Engineer: The target is a DUF302 domain-containing protein from Exiguobacterium: MFDYTVTSHHDLDRVMTQLKQALSEASFGVLWEFDLAKKFEEKELSFAENYHILEVCQPKEAHRVVSHDLRAGYFLPCKIVVYTEDGQTKIGMPKPTALMDLADEAALQTVAEEVEHTLRHVIDQSAQ

The starting antibody Fv is: VH: EVQLVQSGAEVKKPGASVKVSCKASGYTFTDIDMHWVRQAPGQGLEWIGGIMLFFDTTFYRRKFQGRVTMTADTSTSTVYMELSSLRSEDTAVYYCARDLDLMEYAFYWGQGTLVTVSS VL: DVQVTQSPSSLSASVGDRVTITCRSSESLSYILGIQHLSWYLHKPGKAPQLLIYEADNLESGVPDRFSGSGSGTDFTLTISSLQPEDFATYYCQQELDKPYTFGQGTKVEIK

This is the structural model for those sequences.
């Protein structure tokens, strides 16, 4: 499975607040947030769910990794999606290890494992 | 030259609040995280929390959650720590500390501010 | 929470002695690209802590080269190769990998 996705019984706004706090505790911040459902509404496209896309970054580690291998930037910043499905809030990401499996570089695979461990914890905390 | 200059010593009664300032100079203020650490008499160093200035987000150690607020004023390059509901065990020297630089994990410290809580 | 524990809690030594202080972490402090998230500080009463070593083995600018750091993962060492009168102080290790960031309990180095 390419993804790590959890379900929360809290509403989307509370999950978003908890996610930003958990990111801060892990020294990540939100570089960019996009409300996709709102964009569909503006374009008069029907869409039943709330859907937020976030790009998140730990700047010191991102600088270190990209300075080591410029191609690491193809997979950065990390993406987290928060959306509603069947009345529940979901939080998920593409697994960094699944993405870096496409790259033939052992150092990037090790980095992906460490980042994935951190972001799984962030996602788990945001759902509680 | 990088400098972190803190406000002067404070004497407070139990139940009051204290707000300590830390003025930064010699670097781009919003690039570097700021932390607060304290040392009670005869005790070790205890990290309280910090603020990621680039993202304008805060993080606090659980035991201080609900009693501490950290803020920044970018126009004066100053970080503040406010601790409320003071108790005698909050008597300590309070340090601001910044990360060493953008890529390094270590602290560069201010001079410290003694806060005394006594009746 | 990640715990860091120093040994010894105190020691007495003479000027010119080699001093070794250890720091053990409850979890590995190695992260992205093998960087060790451990630092060492010197602290004297009435003064701000002074950074000696960052990322386990990097000597801070302006710190005398009699100070050195080593170790990785969970086990780290600060060494003072030839103790000087100005080196009596309390020494702290600190992890800056996982919040809450934590300090060792300190090692007081006293002149014999």

Where do they meet?

Analyst: Mostly on helical stretches of the target, around S24 and E25, from P59 to H68, and from V111 to T118, along with the strand from G29 to L31. Target residues have no prefix, while H: and L: mark the antibody's heavy and light chains, each numbered sequentially. Every structure and verdict here comes from prediction, with no measured affinity behind it.

Engineer: What do H:D99L and H:L102F do together in CDR-H3?

Analyst: Computed binding goes down sharply. H:D99 forms a salt bridge with K60 in the starting design, while H:L102 only grazes that lysine. The candidate has no reliable pose. Removing the lysine's charge partner is a plausible cause, though the bulkier phenylalanine may contribute.

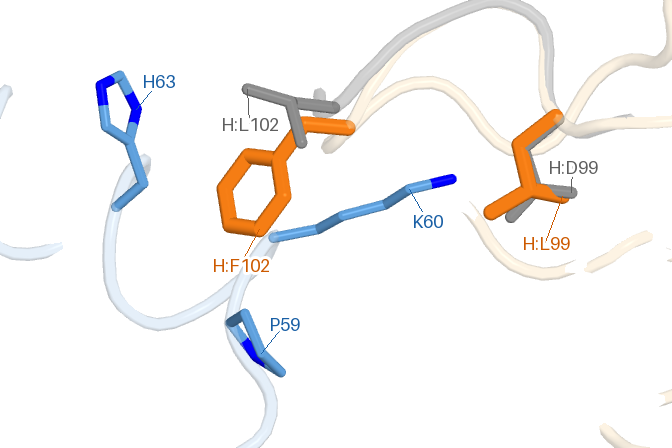
H:D99L and H:L102F are laid onto the earlier pose near P59, K60 and H63, with old side chains gray, new ones orange and target residues blue. These views use one predicted model apiece and draw its polar contacts as dashes; the text goes by what most predictions agree on, which may be fewer bonds.

Engineer: How about H:D99T with H:Y105L, in the same loop?

Analyst: This is expected to be a much weaker binder. H:Y105 normally hydrogen-bonds to Q58 and E61 and rests against K60 and E61. Leucine's side chain cannot make those bonds, and threonine lacks the charge of H:D99. No dependable complex emerges, and either substitution could be responsible.

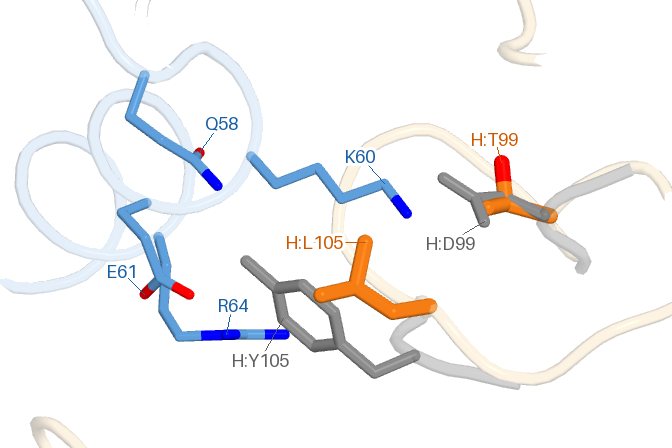
H:D99T and H:Y105L are overlaid on the earlier pose beside Q58, K60, E61 and R64.

Engineer: And H:T58I in CDR-H2 with L:Y31R in CDR-L1?

Analyst: The modelled interface deteriorates badly. Beforehand, H:T58 has a backbone hydrogen bond with S24, and L:Y31 lies against E61 and E114 while hydrogen-bonding to T118. The candidate's placement is too uncertain to say what replaces these contacts.

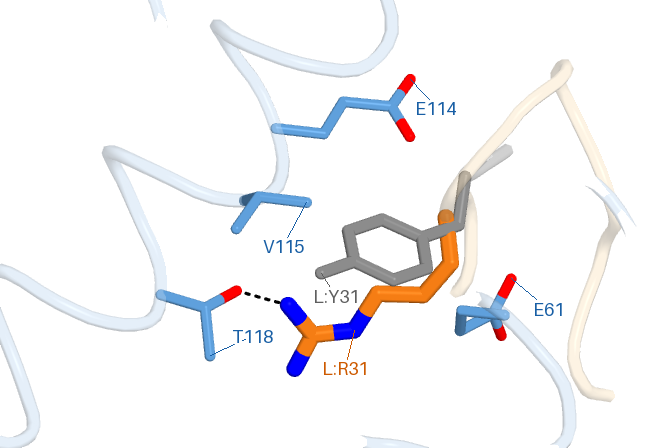
L:Y31R is shown with E61, E114, V115 and T118.

Engineer: What does L:Y31R do alone?

Analyst: It is predicted to be very harmful, again leaving no trustworthy pose. Arginine might seem suited to the nearby glutamates, but in this background it apparently cannot replace the tyrosine's packing. That could account for the previous result and leaves the effect of H:T58I unknown.

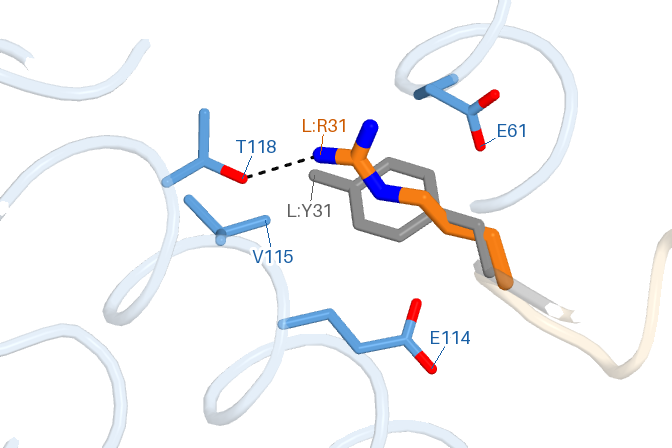
The single substitution L:Y31R appears beside E61, E114, V115 and T118.

Engineer: What about L:D98L in CDR-L3?

Analyst: Computed binding goes up, and this candidate becomes the running best. The aspartate has no steady target contact, whereas leucine nestles against E25 and A26. It probably helps by adding nonpolar surface and removing a negative charge near E25.

The neighbors adjust too. H:F59 now meets E25, L:K99 trades its hydrogen bond to S27 for bonds to the backbone of S24 and E25, and H:T58 loses its bond to S24.

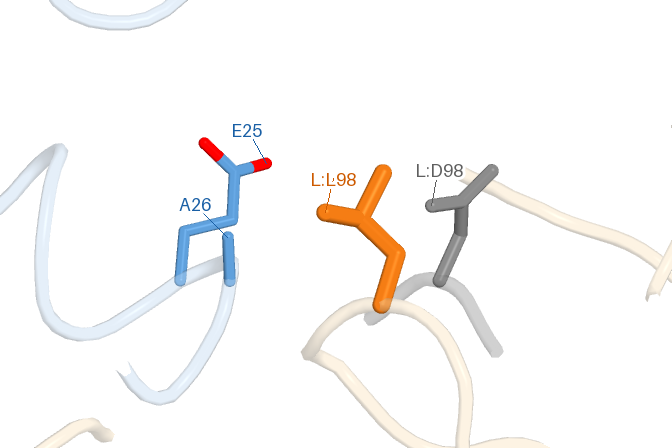
L:D98L is shown next to E25 and A26.

Engineer: On that background, what comes of H:M52L in CDR-H2 with L:I32N in CDR-L1?

Analyst: The pair is predicted to be severely harmful. In the running best, H:M52 sits against S24 and S27, and L:I32 against E61 and V111. Branched leucine may fit differently from flexible methionine, and polar asparagine may suit V111 poorly. No convincing pose remains, and the effects cannot be separated.

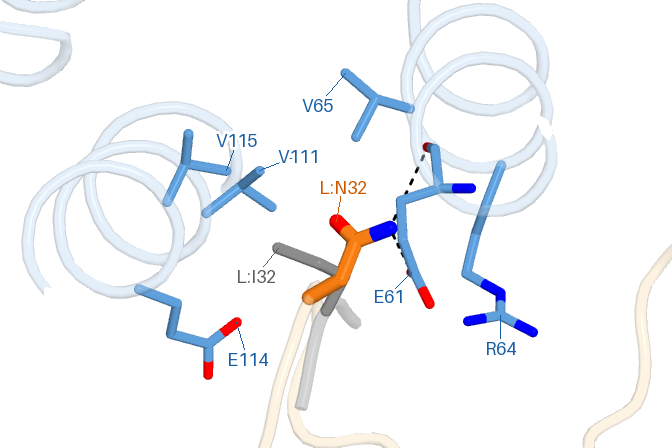
L:I32N is drawn among E61, R64, V65, V111, E114 and V115.

Engineer: And L:I32Y by itself?

Analyst: Computed binding goes far down. The isoleucine's fit against E61 and V111 gives way to an unresolved arrangement. My inference is that this spot prefers a compact nonpolar side chain, which neither tyrosine nor asparagine provides.

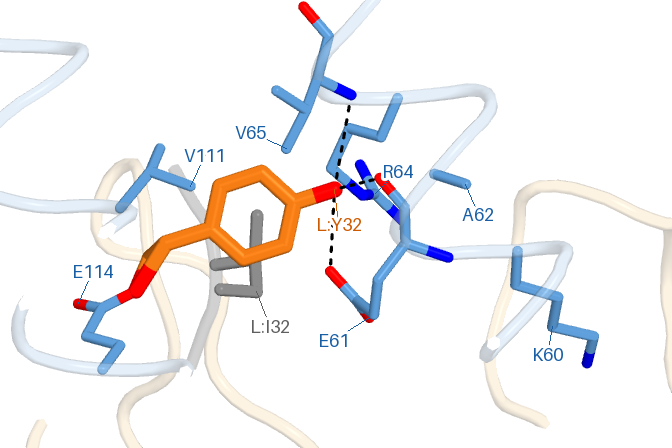
L:I32Y appears with target residues including E61, R64, V65 and V111.

Engineer: What happens with H:Y105P and L:K99L, in CDR-H3 and CDR-L3?

Analyst: A far weaker binder is expected. Proline removes the tyrosine side chain that reaches Q58, K60 and E61, and it constrains the loop. Leucine lacks the amino group with which L:K99 presumably bonds to the S24 backbone. Either could matter, but the antibody cannot be placed reliably.

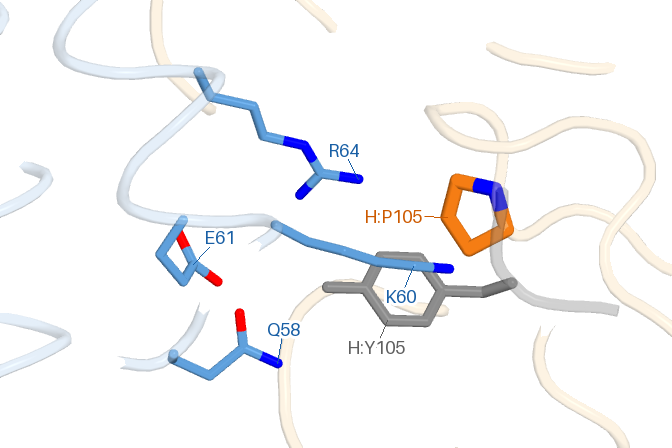
H:Y105P is shown near Q58, K60, E61 and R64.

Engineer: How does H:M103S in CDR-H3 fare together with L:Y31R?

Analyst: The modelled interface improves, so both join L:D98L in the running best. H:S103 hydrogen-bonds to H63, where methionine only makes packing contact, and keeps the backbone bond with R64. L:R31 lies along E61, forms a salt bridge with it, and hydrogen-bonds to T118 and the E114 backbone. Elsewhere, H:E104 gains a salt bridge with R64, while H:Y105 lets go of E61.

The arginine that is predicted to be harmful alone now accompanies both L:L98 and H:S103. These may let it settle against E61, but the comparison doesn't isolate which substitution supplies the gain.

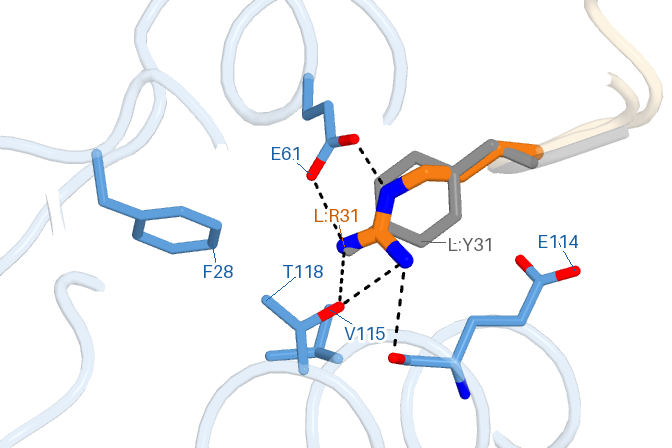
L:Y31R is drawn with F28, E61, E114, V115 and T118.

Engineer: What about H:S103N?

Analyst: It is predicted to be harmless but brings no gain, so serine stays. Asparagine keeps the backbone bond with R64, while the H63 hydrogen bond and the bridge from H:E104 to R64 disappear. The contacts don't explain why those losses cost so little.

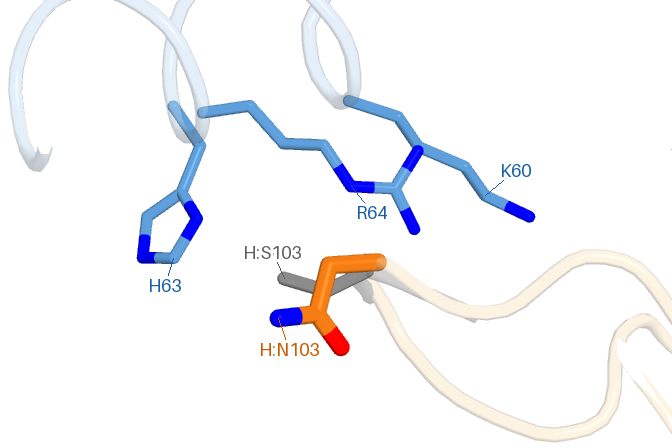
H:S103N appears beside K60, H63 and R64.

Engineer: And L:R31L combined with L:E55Q in CDR-L2?

Analyst: Computed binding goes down steeply. The substitutions remove the charges that pair L:R31 with E61 and L:E55 with R64, and leucine also forfeits the arginine's hydrogen bonds. Lost charge pairing is a reasonable guess, though there is no credible pose to inspect.

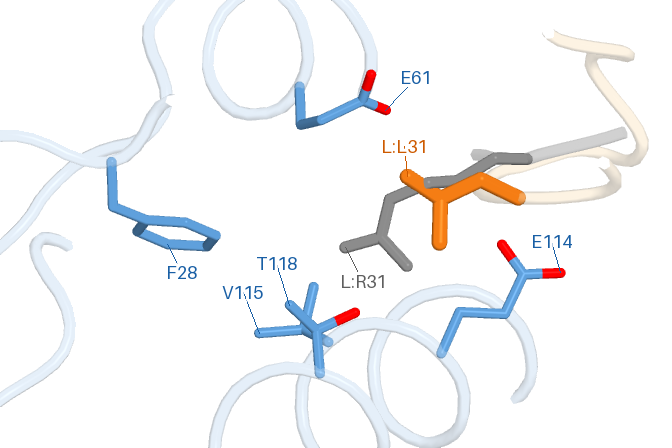
L:R31L is shown among F28, E61, E114, V115 and T118.

Engineer: What does L:R31S do on its own?

Analyst: The modelled interface deteriorates greatly. Serine only brushes E61 and E114, without the arginine's salt bridge or hydrogen bonds. H:S103 slips from hydrogen-bonding H63 to simply touching it, and H:E104 loses its bridge to R64. This position seems to need reach as well as polarity.

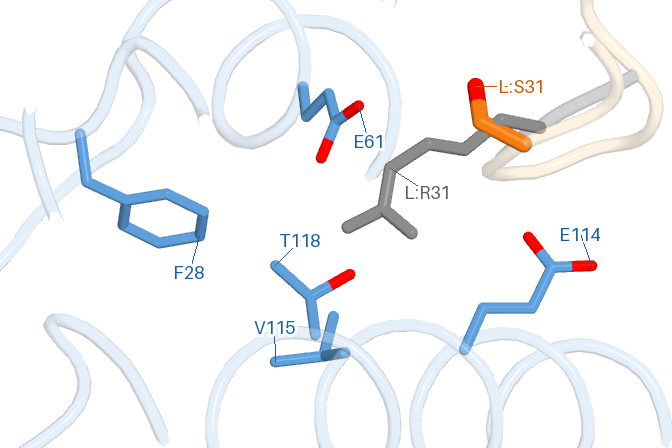
L:R31S is drawn near F28, E61, E114, V115 and T118.

Engineer: How about H:F54Y in CDR-H2 with H:E104D in CDR-H3?

Analyst: This candidate is expected to be a stronger binder and becomes the running best. H:F54 rests on the target's L31, which the tyrosine scarcely reaches. H:D104 keeps the glutamate's backbone bond with K60 and salt bridge with R64. A shorter acid might hold that bridge with less loss of freedom, but the contacts show no clear cause, and neither substitution can take sole credit.

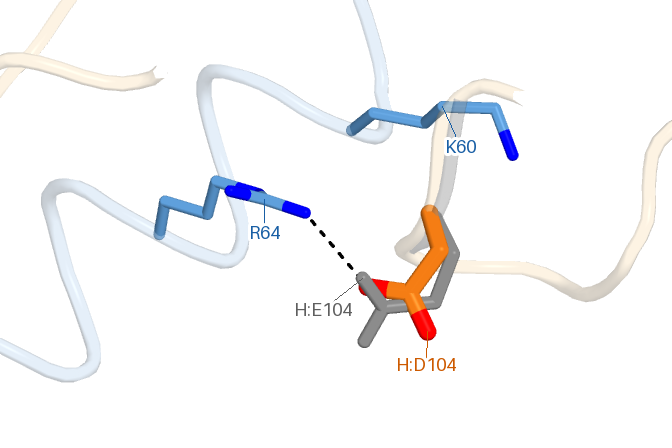
H:E104D is shown with K60 and R64.

Engineer: What follows from H:D101Y in CDR-H3 and L:L33G in CDR-L1?

Analyst: Together they are predicted to be highly harmful. H:D101 has a backbone hydrogen bond with K60, whereas tyrosine finds no lasting contact. L:L33 fits against R64, H68 and V111, while glycine, lacking a side chain, just skims T110. H:F59 picks up Q21, but CDR-H3 also loses hydrogen bonds to H63 and Q58 and its bridge to R64, suggesting a wider loosening.

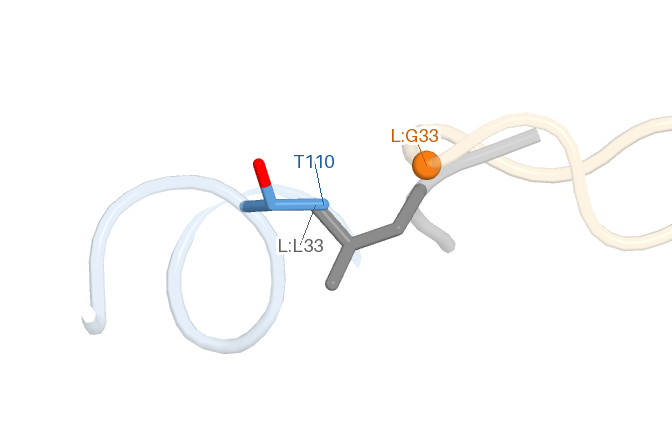
L:L33G appears near T110, with the old binder laid onto the new pose.

Engineer: And H:Y105T alone?

Analyst: Computed binding goes down a long way. In the running best, the tyrosine hydrogen-bonds to Q58 and lies against K60 and R64, and threonine retains only K60. H:D104 also loses its backbone bond with K60, although L:I32 gains packing against E114. The long aromatic side chain with its terminal hydroxyl appears important, consistent with the leucine and proline candidates.

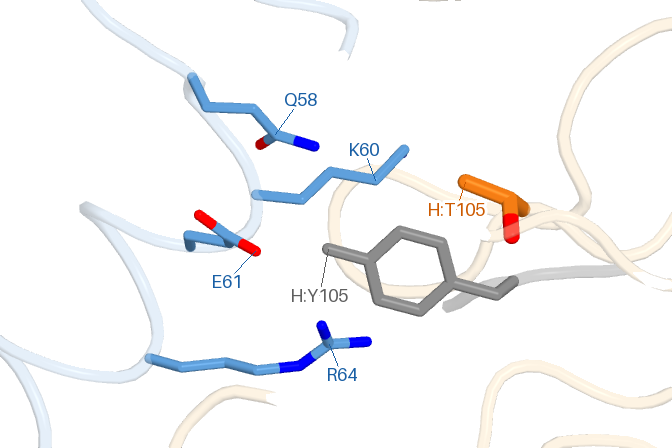
H:Y105T is drawn beside Q58, K60, E61 and R64.

Engineer: What about H:F55V in CDR-H2?

Analyst: The modelled interface deteriorates drastically. The phenylalanine covers the target's G29, V30, L31 and P59, and with valine no pose is well supported. Valine is also hydrophobic, but probably too small to span this patch.

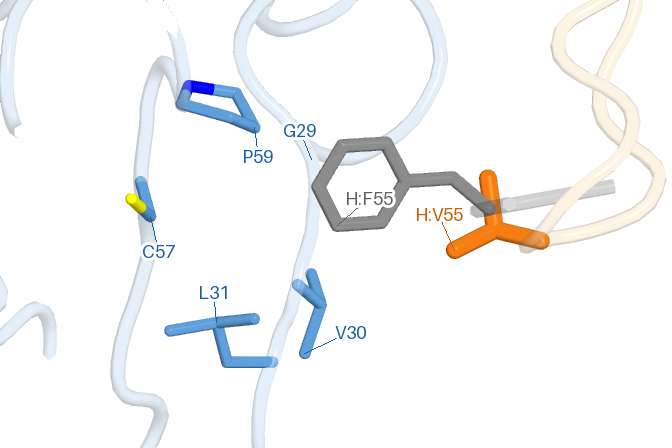
H:F55V is laid onto the earlier pose by the target's G29, V30, L31, C57 and P59.

Engineer: Which design comes out best overall?

Analyst: The one carrying H:F54Y, H:M103S, H:E104D, L:Y31R and L:D98L. Its interface is confidently modelled, and it is expected to be a much stronger binder than the start. Its sequence is: VH: EVQLVQSGAEVKKPGASVKVSCKASGYTFTDIDMHWVRQAPGQGLEWIGGIMLYFDTTFYRRKFQGRVTMTADTSTSTVYMELSSLRSEDTAVYYCARDLDLSDYAFYWGQGTLVTVSS VL: DVQVTQSPSSLSASVGDRVTITCRSSESLSRILGIQHLSWYLHKPGKAPQLLIYEADNLESGVPDRFSGSGSGTDFTLTISSLQPEDFATYYCQQELLKPYTFGQGTKVEIK

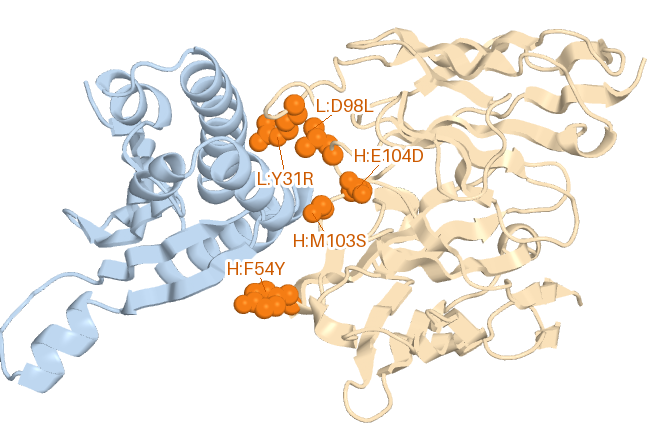
The whole final complex shows the target in pale blue and the binder in pale orange, with side chains that differ from the start as orange spheres.

Engineer: So what does this target want from a binder?

Analyst: The predictions favor matching the charges on the helix bearing K60, E61 and R64. That means acids at H:99 for K60 and at H:104 and L:55 for R64, with tyrosine at H:105 lying across K60 and R64 and bonding to Q58. L:31 needs a long side chain that can hydrogen-bond, with arginine favored only in the company of L:L98 and H:S103. Serine and asparagine serve about equally at H:103.

Around those charges, the predictions favor well-fitted nonpolar groups: phenylalanine at H:55 on the strand, isoleucine at L:32 and leucine at L:33 against V111, and leucine in place of an acid at L:98 beside E25. They argue against shrinking H:55, H:105 or L:31 and against putting tyrosine at L:32. Neutralizing H:99 or L:55 and stripping the side chain from L:33 also look risky, though that evidence comes only from paired substitutions.